Interviewer: What is the target?

Designer: Prp, a ribosomal processing cysteine protease from Mycoplasmatota. The site is a helix near its C-terminus, plus the loop and strand that follow.

Interviewer: The target sequence is MIKYHVRKDQAITEVKVSGHANYAKHGEDIVCAAVSTATILTYNALERMGFKDNLNVSVSDGFFHLEVLKPNEFLGYLLDNLEDTLHQLELQYPKYIKYQKEG

The starting antibody Fv is VH: EVQLVESGAEVKKPGSSVKVSCMASGGSIRKHGISWVRQAPGQGLEWMGGIIALLGTTNYAQKFQGRVTITADASTSTVYMELSSLRSEDTAVYYCARLIVMRTEDGSTPVIDVWGQGTTVTVSS VL: QSALTQPASLSGSPGQSITISCSGSSSDLGDDNDVSWYQQHPGKAPKLIIYDDSDRPSGVSDRLSGSKSGTTASLTISGLQAEDEADYYCSSYLDGMKYVFGGGTKLTVL

In silico complex, binder last:
């Protein structure tokens, strides 16, 4: 199962996504593919817009962690869109991706 | 405060089609899904299909596959359900309902929480 | 031919408690399936009363409680009142926006 968490202070300050959906075997898992695409597209867009120094990002197999060091309005819009996308994937695949409170 | 308002009652002939609208007020269809559930007279609730407009995805109950089409217009916050090749057994109240992720103790869960008022469709010759 | 099985009707007296059962296969009503309950008064749309097996939406009386064990979900209504007379439906979320409903239970308060 993929777990995701979003921390906010008026705006998103952290996005963490971890785990594997196990919807299908590796290479055929559309849930894992959708989550990986959404997270990486978001980060690549932020980097192209010049926000690389505004962020601290860690990516590895089954792990995506983004922290906001310097907030910005347009950076916030892209992170809001990522959250909305993860939320809608949860609506469609609740057995394979779910929101997690930090504990 | 989200309300779903459906289009008015319709009387149709067998073999025709019906298109029911569902407009969301007080919210945005970009933030949730819409499910369609029907209820024949004196019968229970029957799921027909649903849409997640932000992802551009639909899914239909196998019973209705090929006869039902669900679409969305985000600019008007309106979802449409079209049922073709109508028969007398399609006489029912057609509900749209909001599919959201609700907060729980240990995370979240999908749920249908808000229902439209229902659209009566009568199919008779 | 509902995927979930409920008794067709139940009755109780004011002040009593009643329990409505909802059962299904392990694929329709198992550990991975979140169960919801809906109350429907005559001529009205259904209303969500229980979600995630046992949680109540804001504004729903604490006289209504839900539980799930194995492949059976239960709705318990304590302190029955005349306003509880309605049709009750369980539902289970499968995935991909798919829902299955029980056949419904007509509750009469005598």
């Amino acid at each position: 199962m993929i777990k995701y968490h979003v921390r906010k202070d008026q705006a998103i300050t952290e996005v963490k996504v971890s785990g594997h959906a196990n919807y299908a075997k590796h290479g055929e898992d559309i849930v894992c593919a959708a989550v990986s695409t959404a997270t990486i597209l978001t980060y690549n867009a932020l980097e192209r817009m010049g926000f690389k120094d505004n962020l601290n990002v860690s990516v590895s197999d089954g792990f995506f962690h983004l922290e906001v060091l310097k907030p910005n309005e347009f950076l916030g819009y892209l992170l809001d869109n990522l959250e909305d996308t993860l939320h809608q994937l949860e609506l469609q695949y609740p057995k394979y991706i779910k929101y997690q409170k930090e504990g | 405060e989200v309300q779903l308002v459906e289009s008015g009652a319709e009387v149709k002939k067998p073999g025709s089609s019906v298109k029911v609208s569902c407009m969301a007020s007080g919210g945005s269809i970009r933030k949730h899904g819409i499910s369609w559930v029907r209820q024949a007279p004196g019968q229970g609730l029957e799921w027909m299909g649903g849409i997640i407009a932000l992802l551009g995805t639909t899914n239909y109950a196998q019973k209705f596959q090929g006869r039902v089409t669900i679409t969305a217009d985000a600019s008007t916050s309106t979802v449409y359900m079209e049922l073709s090749s109508l028969r007398s057994e399609d006489t029912a109240v057609y509900y749209c309902a909001r599919l959201i992720v609700m907060r729980t103790e240990d995370g979240s869960t999908p749920v249908i929480d808000v229902w439209g008022q229902g659209t009566t469709v009568t199919v008779s010759s | 031919q509902s995927a979930l099985t409920q008794p067709a009707s139940l009755s109780g007296s004011p002040g009593q408690s009643i329990t409505i059962s909802c059962s299904g296969s392990s694929s329709d009503l198992g550990d991975d399936n979140d169960v919801s309950w809906y109350q429907q008064h005559p001529g009205k749309a259904p209303k969500l009363i229980i979600y995630d097996d046992s949680d109540r939406p804001s504004g729903v009386s604490d006289r209504l409680s839900g539980s799930k064990s194995g492949t059976t979900a239960s709705l318990t209504i304590s302190g029955l009142q005349a306003e509880d007379e309605a049709d009750y439906y369980c539902s289970s979320y499968l995935d991909g926006m798919k829902y299955v409903f029980g056949g419904g239970t007509k509750l009469t308060v005598l």

How do they meet?

Designer: The heavy chain lies along the helix, around target Gln88 and Leu91, while the light chain meets target Leu91 through Lys95. Numbering is sequential along each chain, and residues without a chain label are the target's. Structures and outcomes alike are computed, not measured. Each mutant is compared with the parent, the best design so far.

Interviewer: Should I expect heavy-chain Val101Pro to change binding?

Designer: Yes, for the better in the prediction, so this becomes the parent. In CDR-H3, valine touches Glu90 and Leu91; proline touches His87 and Leu91. Heavy-chain Asp106 also gains a backbone hydrogen bond with Lys101, though some contacts fade elsewhere. The ring may hold the loop in a helpful shape.

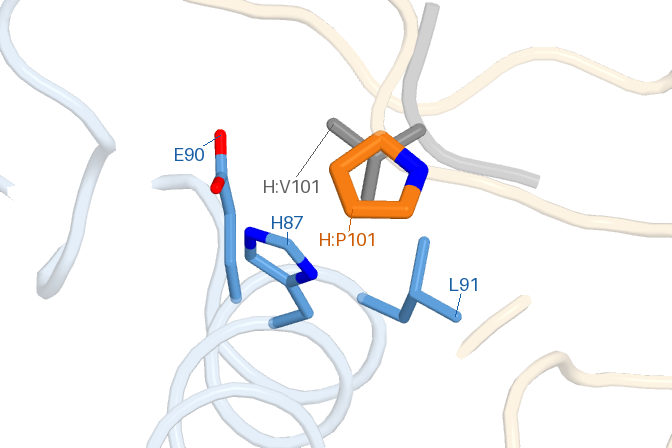
Heavy-chain Val101Pro, with the old side chain gray, the new one orange, and target His87, Glu90 and Leu91 blue. Throughout, dashed lines are the polar contacts of just the one model drawn; the text follows the consensus of the predictions, so the two can differ.

Interviewer: Does the light-chain Asp95Glu mutant bind less well?

Designer: No, it is predicted to bind about as well. In CDR-L3, aspartate grazes Gln92 and Pro94. The longer glutamate rests against Pro94, to no apparent benefit, so the parent stays.

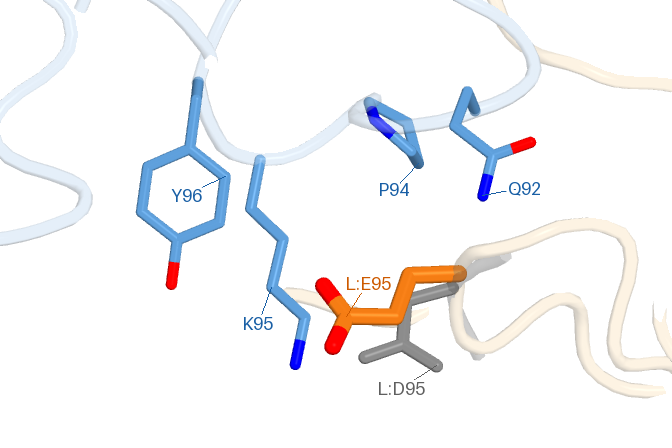
Light-chain Asp95Glu with target Gln92, Pro94, Lys95 and Tyr96.

Interviewer: Is binding impaired by heavy-chain Arg30Leu and Asp106Thr with light-chain Gly96Asn?

Designer: No, predicted binding is preserved, and the parent stands. Heavy-chain position 30 loses its backbone hydrogen bond to Gln88, but heavy-chain Lys31 gains one. Threonine keeps the backbone bond with Lys101, while asparagine loses glycine's with Gln92. Gains and losses may cancel.

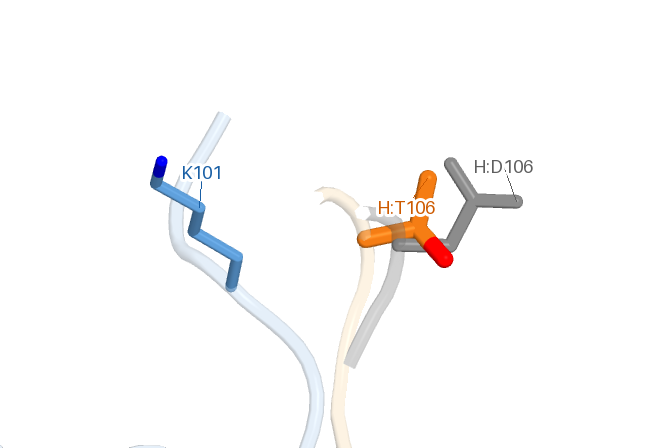
Heavy-chain Asp106Thr with target Lys101.

Interviewer: Does binding rise after heavy-chain Leu55Pro, Pro101Asp and Glu105Asp?

Designer: No, it falls in the model. Proline in CDR-H2 gives up leucine's packing on Gln88 and Leu89, and neighboring heavy-chain Leu54 loses its hold too. Heavy-chain Asp101 trades His87 and Leu91 for the like-charged Glu90, while heavy-chain Asp105 loses a faint touch on Lys101. Lost packing and repulsion are both plausible causes.

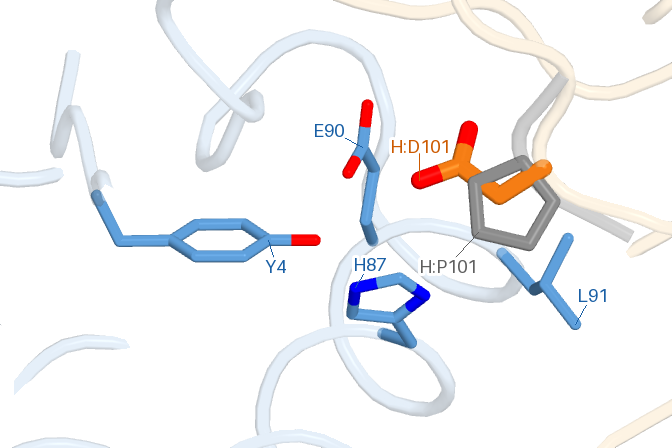
Heavy-chain Pro101Asp with target Tyr4, His87, Glu90 and Leu91.

Interviewer: Briefly, how do light-chain Asp95Glu and Gly96Asn together change binding?

Designer: They leave predicted binding about as is, so neither is kept. Glutamate again reaches Pro94, and this time asparagine retains the backbone bond with Gln92. Heavy-chain Thr57, however, loses its hydrogen bond to that glutamine.

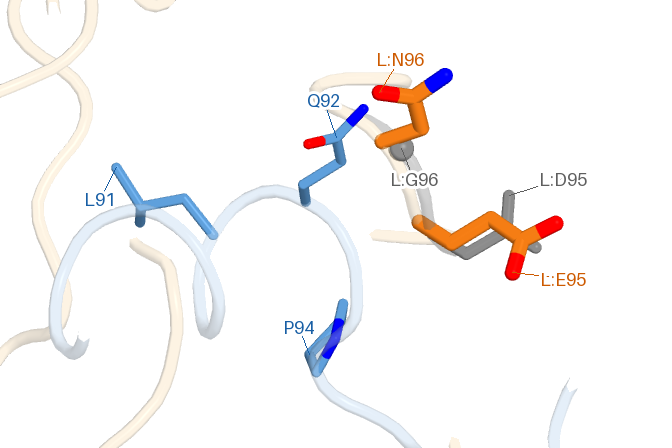
Light-chain Gly96Asn and Asp95Glu with target Leu91, Gln92 and Pro94.

Interviewer: Should I expect heavy-chain Leu54Met with light-chain Asp95Lys to leave binding intact?

Designer: No, expect a change for the worse. Methionine covers Asp84 and Gln88 as leucine does, lysine only brushes Pro94, and the heavy-chain Asp106 bond with Lys101 disappears. A positive charge may be unwelcome near target Lys95, but neither mutation is isolated.

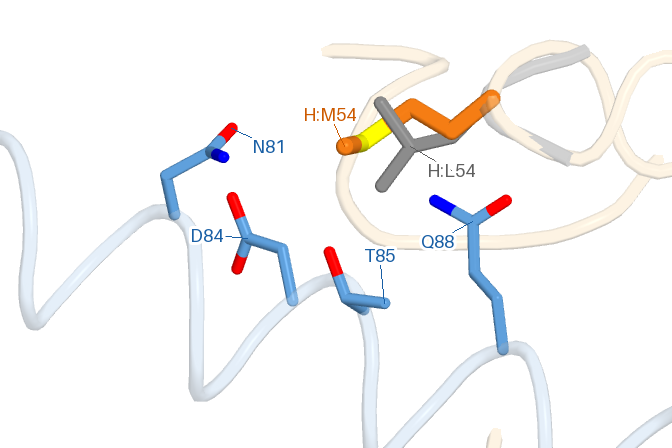
Heavy-chain Leu54Met with target Asn81, Asp84, Thr85 and Gln88.

Interviewer: Does the light-chain Asp95Tyr mutant bind less well?

Designer: Yes, less well by prediction. Tyrosine makes no lasting contact where aspartate skims Gln92 and Pro94. Since glutamate is tolerated and the lysine mutant also declines, negative charge may matter here, although no salt bridge shows it.

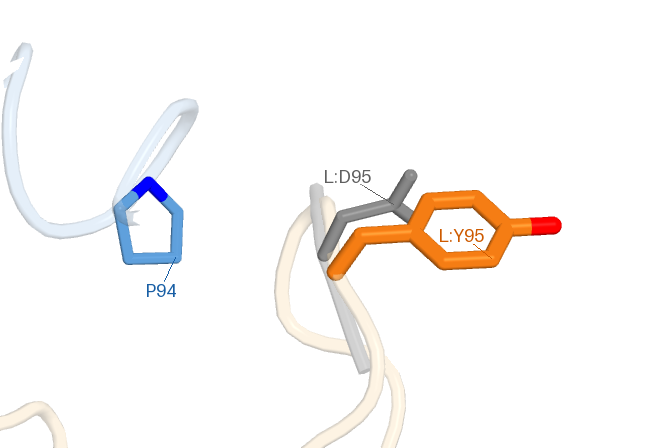
Light-chain Asp95Tyr with target Pro94.

Interviewer: Is binding impaired by light-chain Met97Gln?

Designer: No, modelled binding holds level, and the parent stays. Methionine hardly reaches Leu91 and Gln92, whereas glutamine's amide hydrogen-bonds to Gln92. Meanwhile heavy-chain Arg103 loses its bond to Tyr99. A new hydrogen bond need not be a net gain.

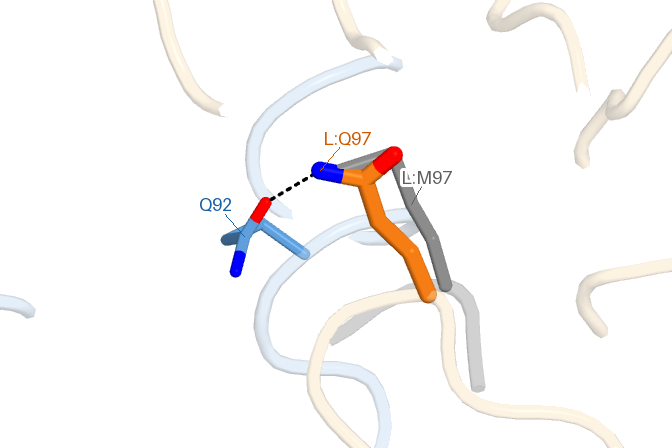
Light-chain Met97Gln with target Gln92.

Interviewer: Does binding rise after heavy-chain Leu55Tyr?

Designer: No, it is predicted to fall. Tyrosine hydrogen-bonds to Thr85 and still touches Gln88, but leaves Leu89. Heavy-chain Leu54 loses Asp84 and Gln88, and heavy-chain Arg30 loses its bond to Gln88. Accommodating the hydroxyl may unseat these neighbors.

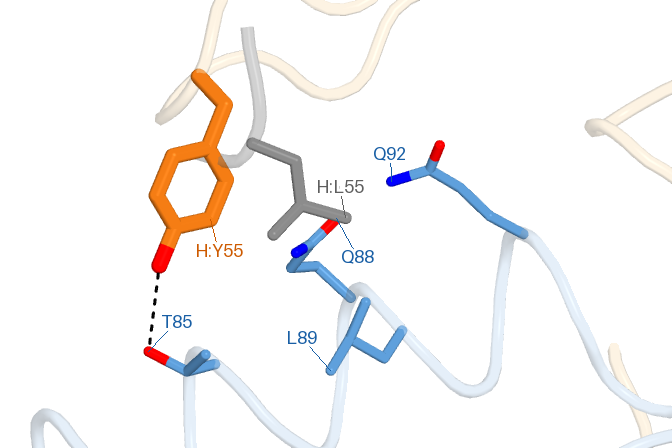
Heavy-chain Leu55Tyr with target Thr85, Gln88, Leu89 and Gln92.

Interviewer: How does light-chain Gly96Leu change binding?

Designer: It erodes predicted binding. Leucine keeps the backbone bond with Gln92 and adds packing against Gln92 and target Tyr93, yet heavy-chain Asp106 loses its bond with Lys101. Perhaps the greasy bulk shifts the antibody's seating.

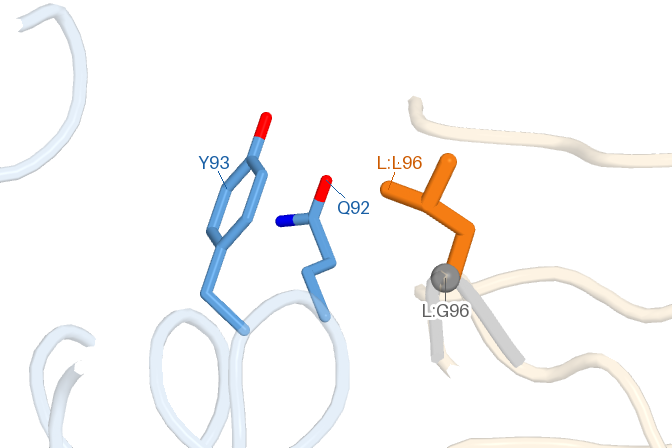
Light-chain Gly96Leu with target Gln92 and Tyr93.

Interviewer: Should I expect heavy-chain His32Phe to change binding?

Designer: Yes, for the better in the model, making this the new parent. Both rings in CDR-H1 only graze Gln88, and heavy-chain Arg103 loses its bond to Tyr99, so the contacts don't explain the gain.

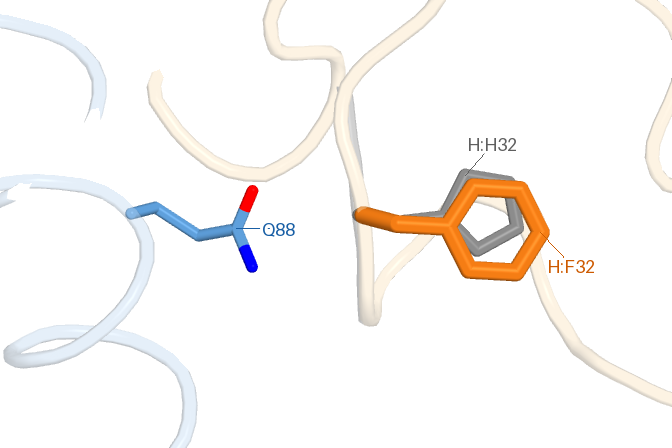
Heavy-chain His32Phe with target Gln88.

Interviewer: Does the mutant with heavy-chain Phe32Gln and Asp106Glu bind less well?

Designer: Yes, it is predicted to. Glutamine skims Gln88 and Leu91, glutamate keeps the backbone bond with Lys101, and light-chain Asp34 even gains a salt bridge with Lys98. Losing phenylalanine may be the cost, given the previous mutant, but the contacts don't show why.

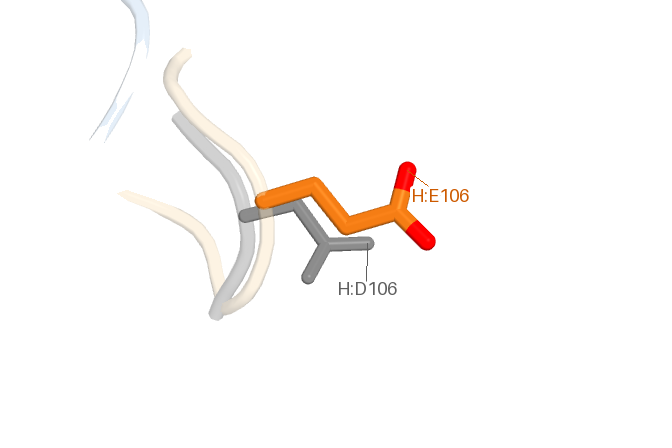
Close-up of heavy-chain Asp106Glu, with no target residue near enough to draw.

Interviewer: Is binding impaired by heavy-chain Arg103Leu and Asp106Thr?

Designer: Not at all; predicted binding is enhanced, and both enter the parent. Arginine lies against Tyr99, while leucine covers Tyr99 and Lys101. Threonine keeps the backbone bond with Lys101, and heavy-chain Thr104 adds another. Removing a positive charge beside a lysine may let CDR-H3 settle, though the pair shares the credit.

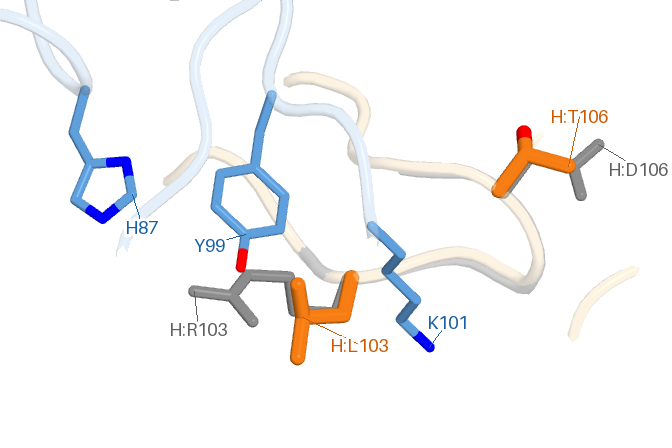
Heavy-chain Asp106Thr and Arg103Leu with target His87, Tyr99 and Lys101.

Interviewer: Does binding rise after heavy-chain Pro110Ile?

Designer: No, computed binding falls. Proline spans Leu91 and Pro94; isoleucine keeps Leu91 but swaps Pro94 for Glu90, and the heavy-chain Thr104 bond to Lys101 goes. The ring probably both fits this nonpolar patch and braces CDR-H3.

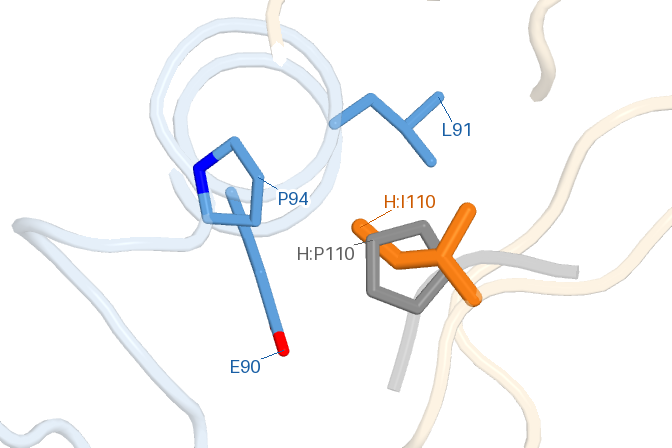
Heavy-chain Pro110Ile with target Glu90, Leu91 and Pro94.

Interviewer: How does heavy-chain Thr57Val with light-chain Leu29Ile and Gly96Asn change binding?

Designer: The set boosts predicted binding and becomes the parent. Valine replaces threonine's hydrogen bond to Gln92 with packing. Asparagine keeps glycine's backbone bond with Gln92, adds one with Leu91, and bonds to Gln92 through its side chain. Light-chain position 29 stays off the target. The earlier asparagine mutants are level, so any benefit from it may depend on its companions.

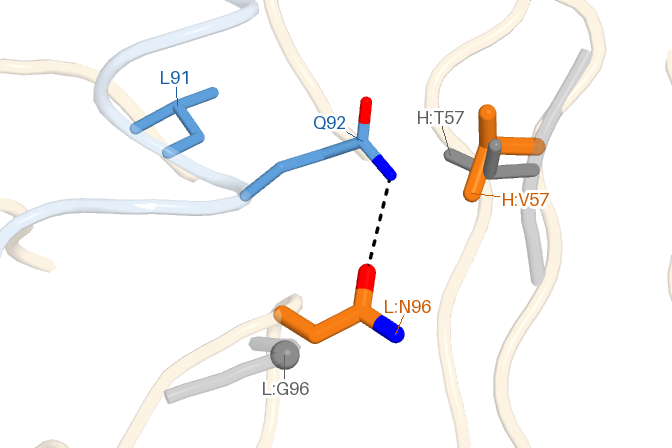
Light-chain Gly96Asn and heavy-chain Thr57Val with target Leu91 and Gln92.

Interviewer: Should I expect heavy-chain Leu54Arg and Pro101Ser with light-chain Tyr93Met to leave binding intact?

Designer: No, expect it to be far worse. Arginine keeps leucine's packing and adds a hydrogen bond to Asn81 and a salt bridge with Asp84. But serine gives up proline's packing on His87, Glu90 and Leu91, and methionine loses tyrosine's contact with Pro94 and its bond to the Leu91 backbone. Light-chain Asn96 loses Leu91 too. Polar gains at the edge apparently cannot offset losses at the center.

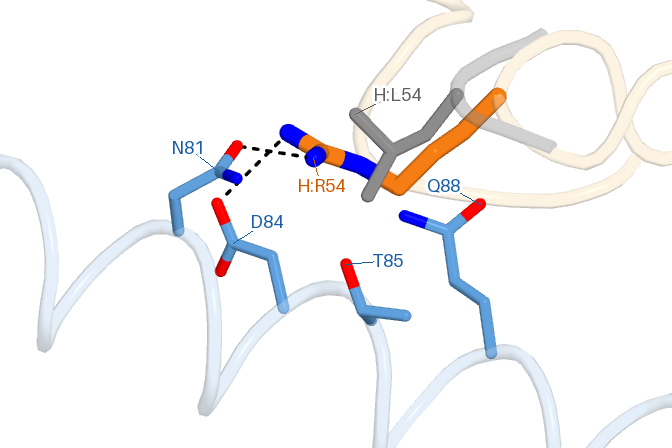
Heavy-chain Leu54Arg with target Asn81, Asp84, Thr85 and Gln88.

Interviewer: Does the mutant with heavy-chain Leu55Phe and Gly107Ser plus light-chain Asp32Glu bind less well?

Designer: No, about as well in the model, so the parent remains. Phenylalanine keeps Gln88 and Leu89 and adds Thr85 and Gln92, though heavy-chain Val57 loses Gln92. Serine, where glycine makes little contact, touches Lys98 and bonds to the Tyr99 backbone. Glutamate meets Lys95 as aspartate does. The extra contacts bring no evident advantage.

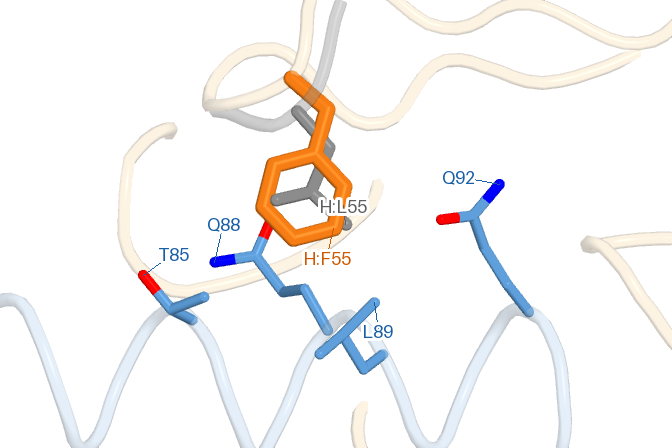
Heavy-chain Leu55Phe with target Thr85, Gln88, Leu89 and Gln92.

Interviewer: Is binding impaired by heavy-chain Gly33Asp?

Designer: Yes, severely, according to the prediction. Glycine in CDR-H1 just brushes Gln88 and Leu91; aspartate presses a charge against nonpolar Leu91. Heavy-chain Arg30, Leu54 and Leu55 all lose contacts with the helix, which suggests crowding as well as a cost for burying the charge.

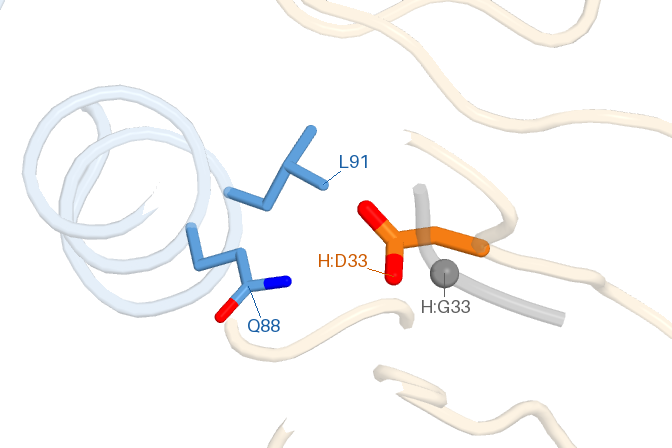
Heavy-chain Gly33Asp with target Gln88 and Leu91.

Interviewer: Which design is best overall?

Designer: The one carrying heavy-chain His32Phe, Thr57Val, Val101Pro, Arg103Leu and Asp106Thr with light-chain Leu29Ile and Gly96Asn. It is predicted to bind far better than the start, with a confidently modelled interface.

Its sequence is VH: EVQLVESGAEVKKPGSSVKVSCMASGGSIRKFGISWVRQAPGQGLEWMGGIIALLGVTNYAQKFQGRVTITADASTSTVYMELSSLRSEDTAVYYCARLIPMLTETGSTPVIDVWGQGTTVTVSS VL: QSALTQPASLSGSPGQSITISCSGSSSDIGDDNDVSWYQQHPGKAPKLIIYDDSDRPSGVSDRLSGSKSGTTASLTISGLQAEDEADYYCSSYLDNMKYVFGGGTKLTVL

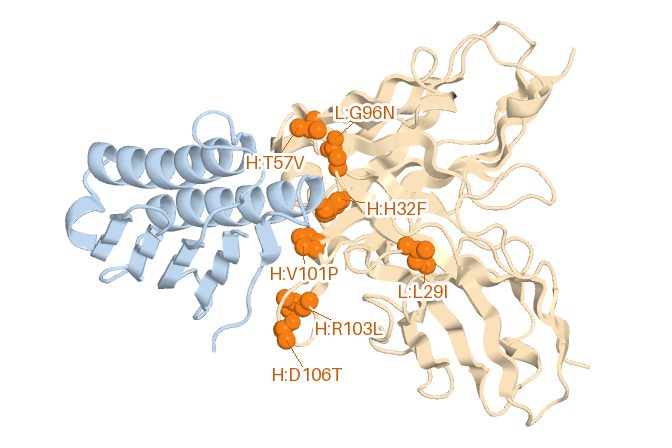
The final complex, with the target pale blue, the binder pale orange, and side chains that differ from the start as orange spheres.

Interviewer: What does this target want from a binder?

Designer: The predictions favor a close, mostly nonpolar fit around Leu91 and Pro94, supplied by heavy-chain Ile52, Leu99, Pro101 and Pro110 and by light-chain Tyr93, which also bonds to the Leu91 backbone. Along the helix, they favor leucines at heavy-chain 54 and 55 over Gln88, with phenylalanine apparently tolerated at 55, while heavy-chain Lys31 pairs with Asp84. Heavy-chain 32 does best with phenylalanine and 33 with glycine.

At Gln92, the favored combination is heavy-chain Val57 with light-chain Asn96, and light-chain 95 nearby prefers an acid. Farther along, heavy-chain Leu103 covers Tyr99, and the CDR-H3 backbone bonds to Lys101.

The predictions argue against acids beside Leu91 or Glu90, replacing those CDR-H3 prolines, tyrosine at heavy-chain 55, leucine at light-chain 96, and trading central packing for polar contacts at the rim.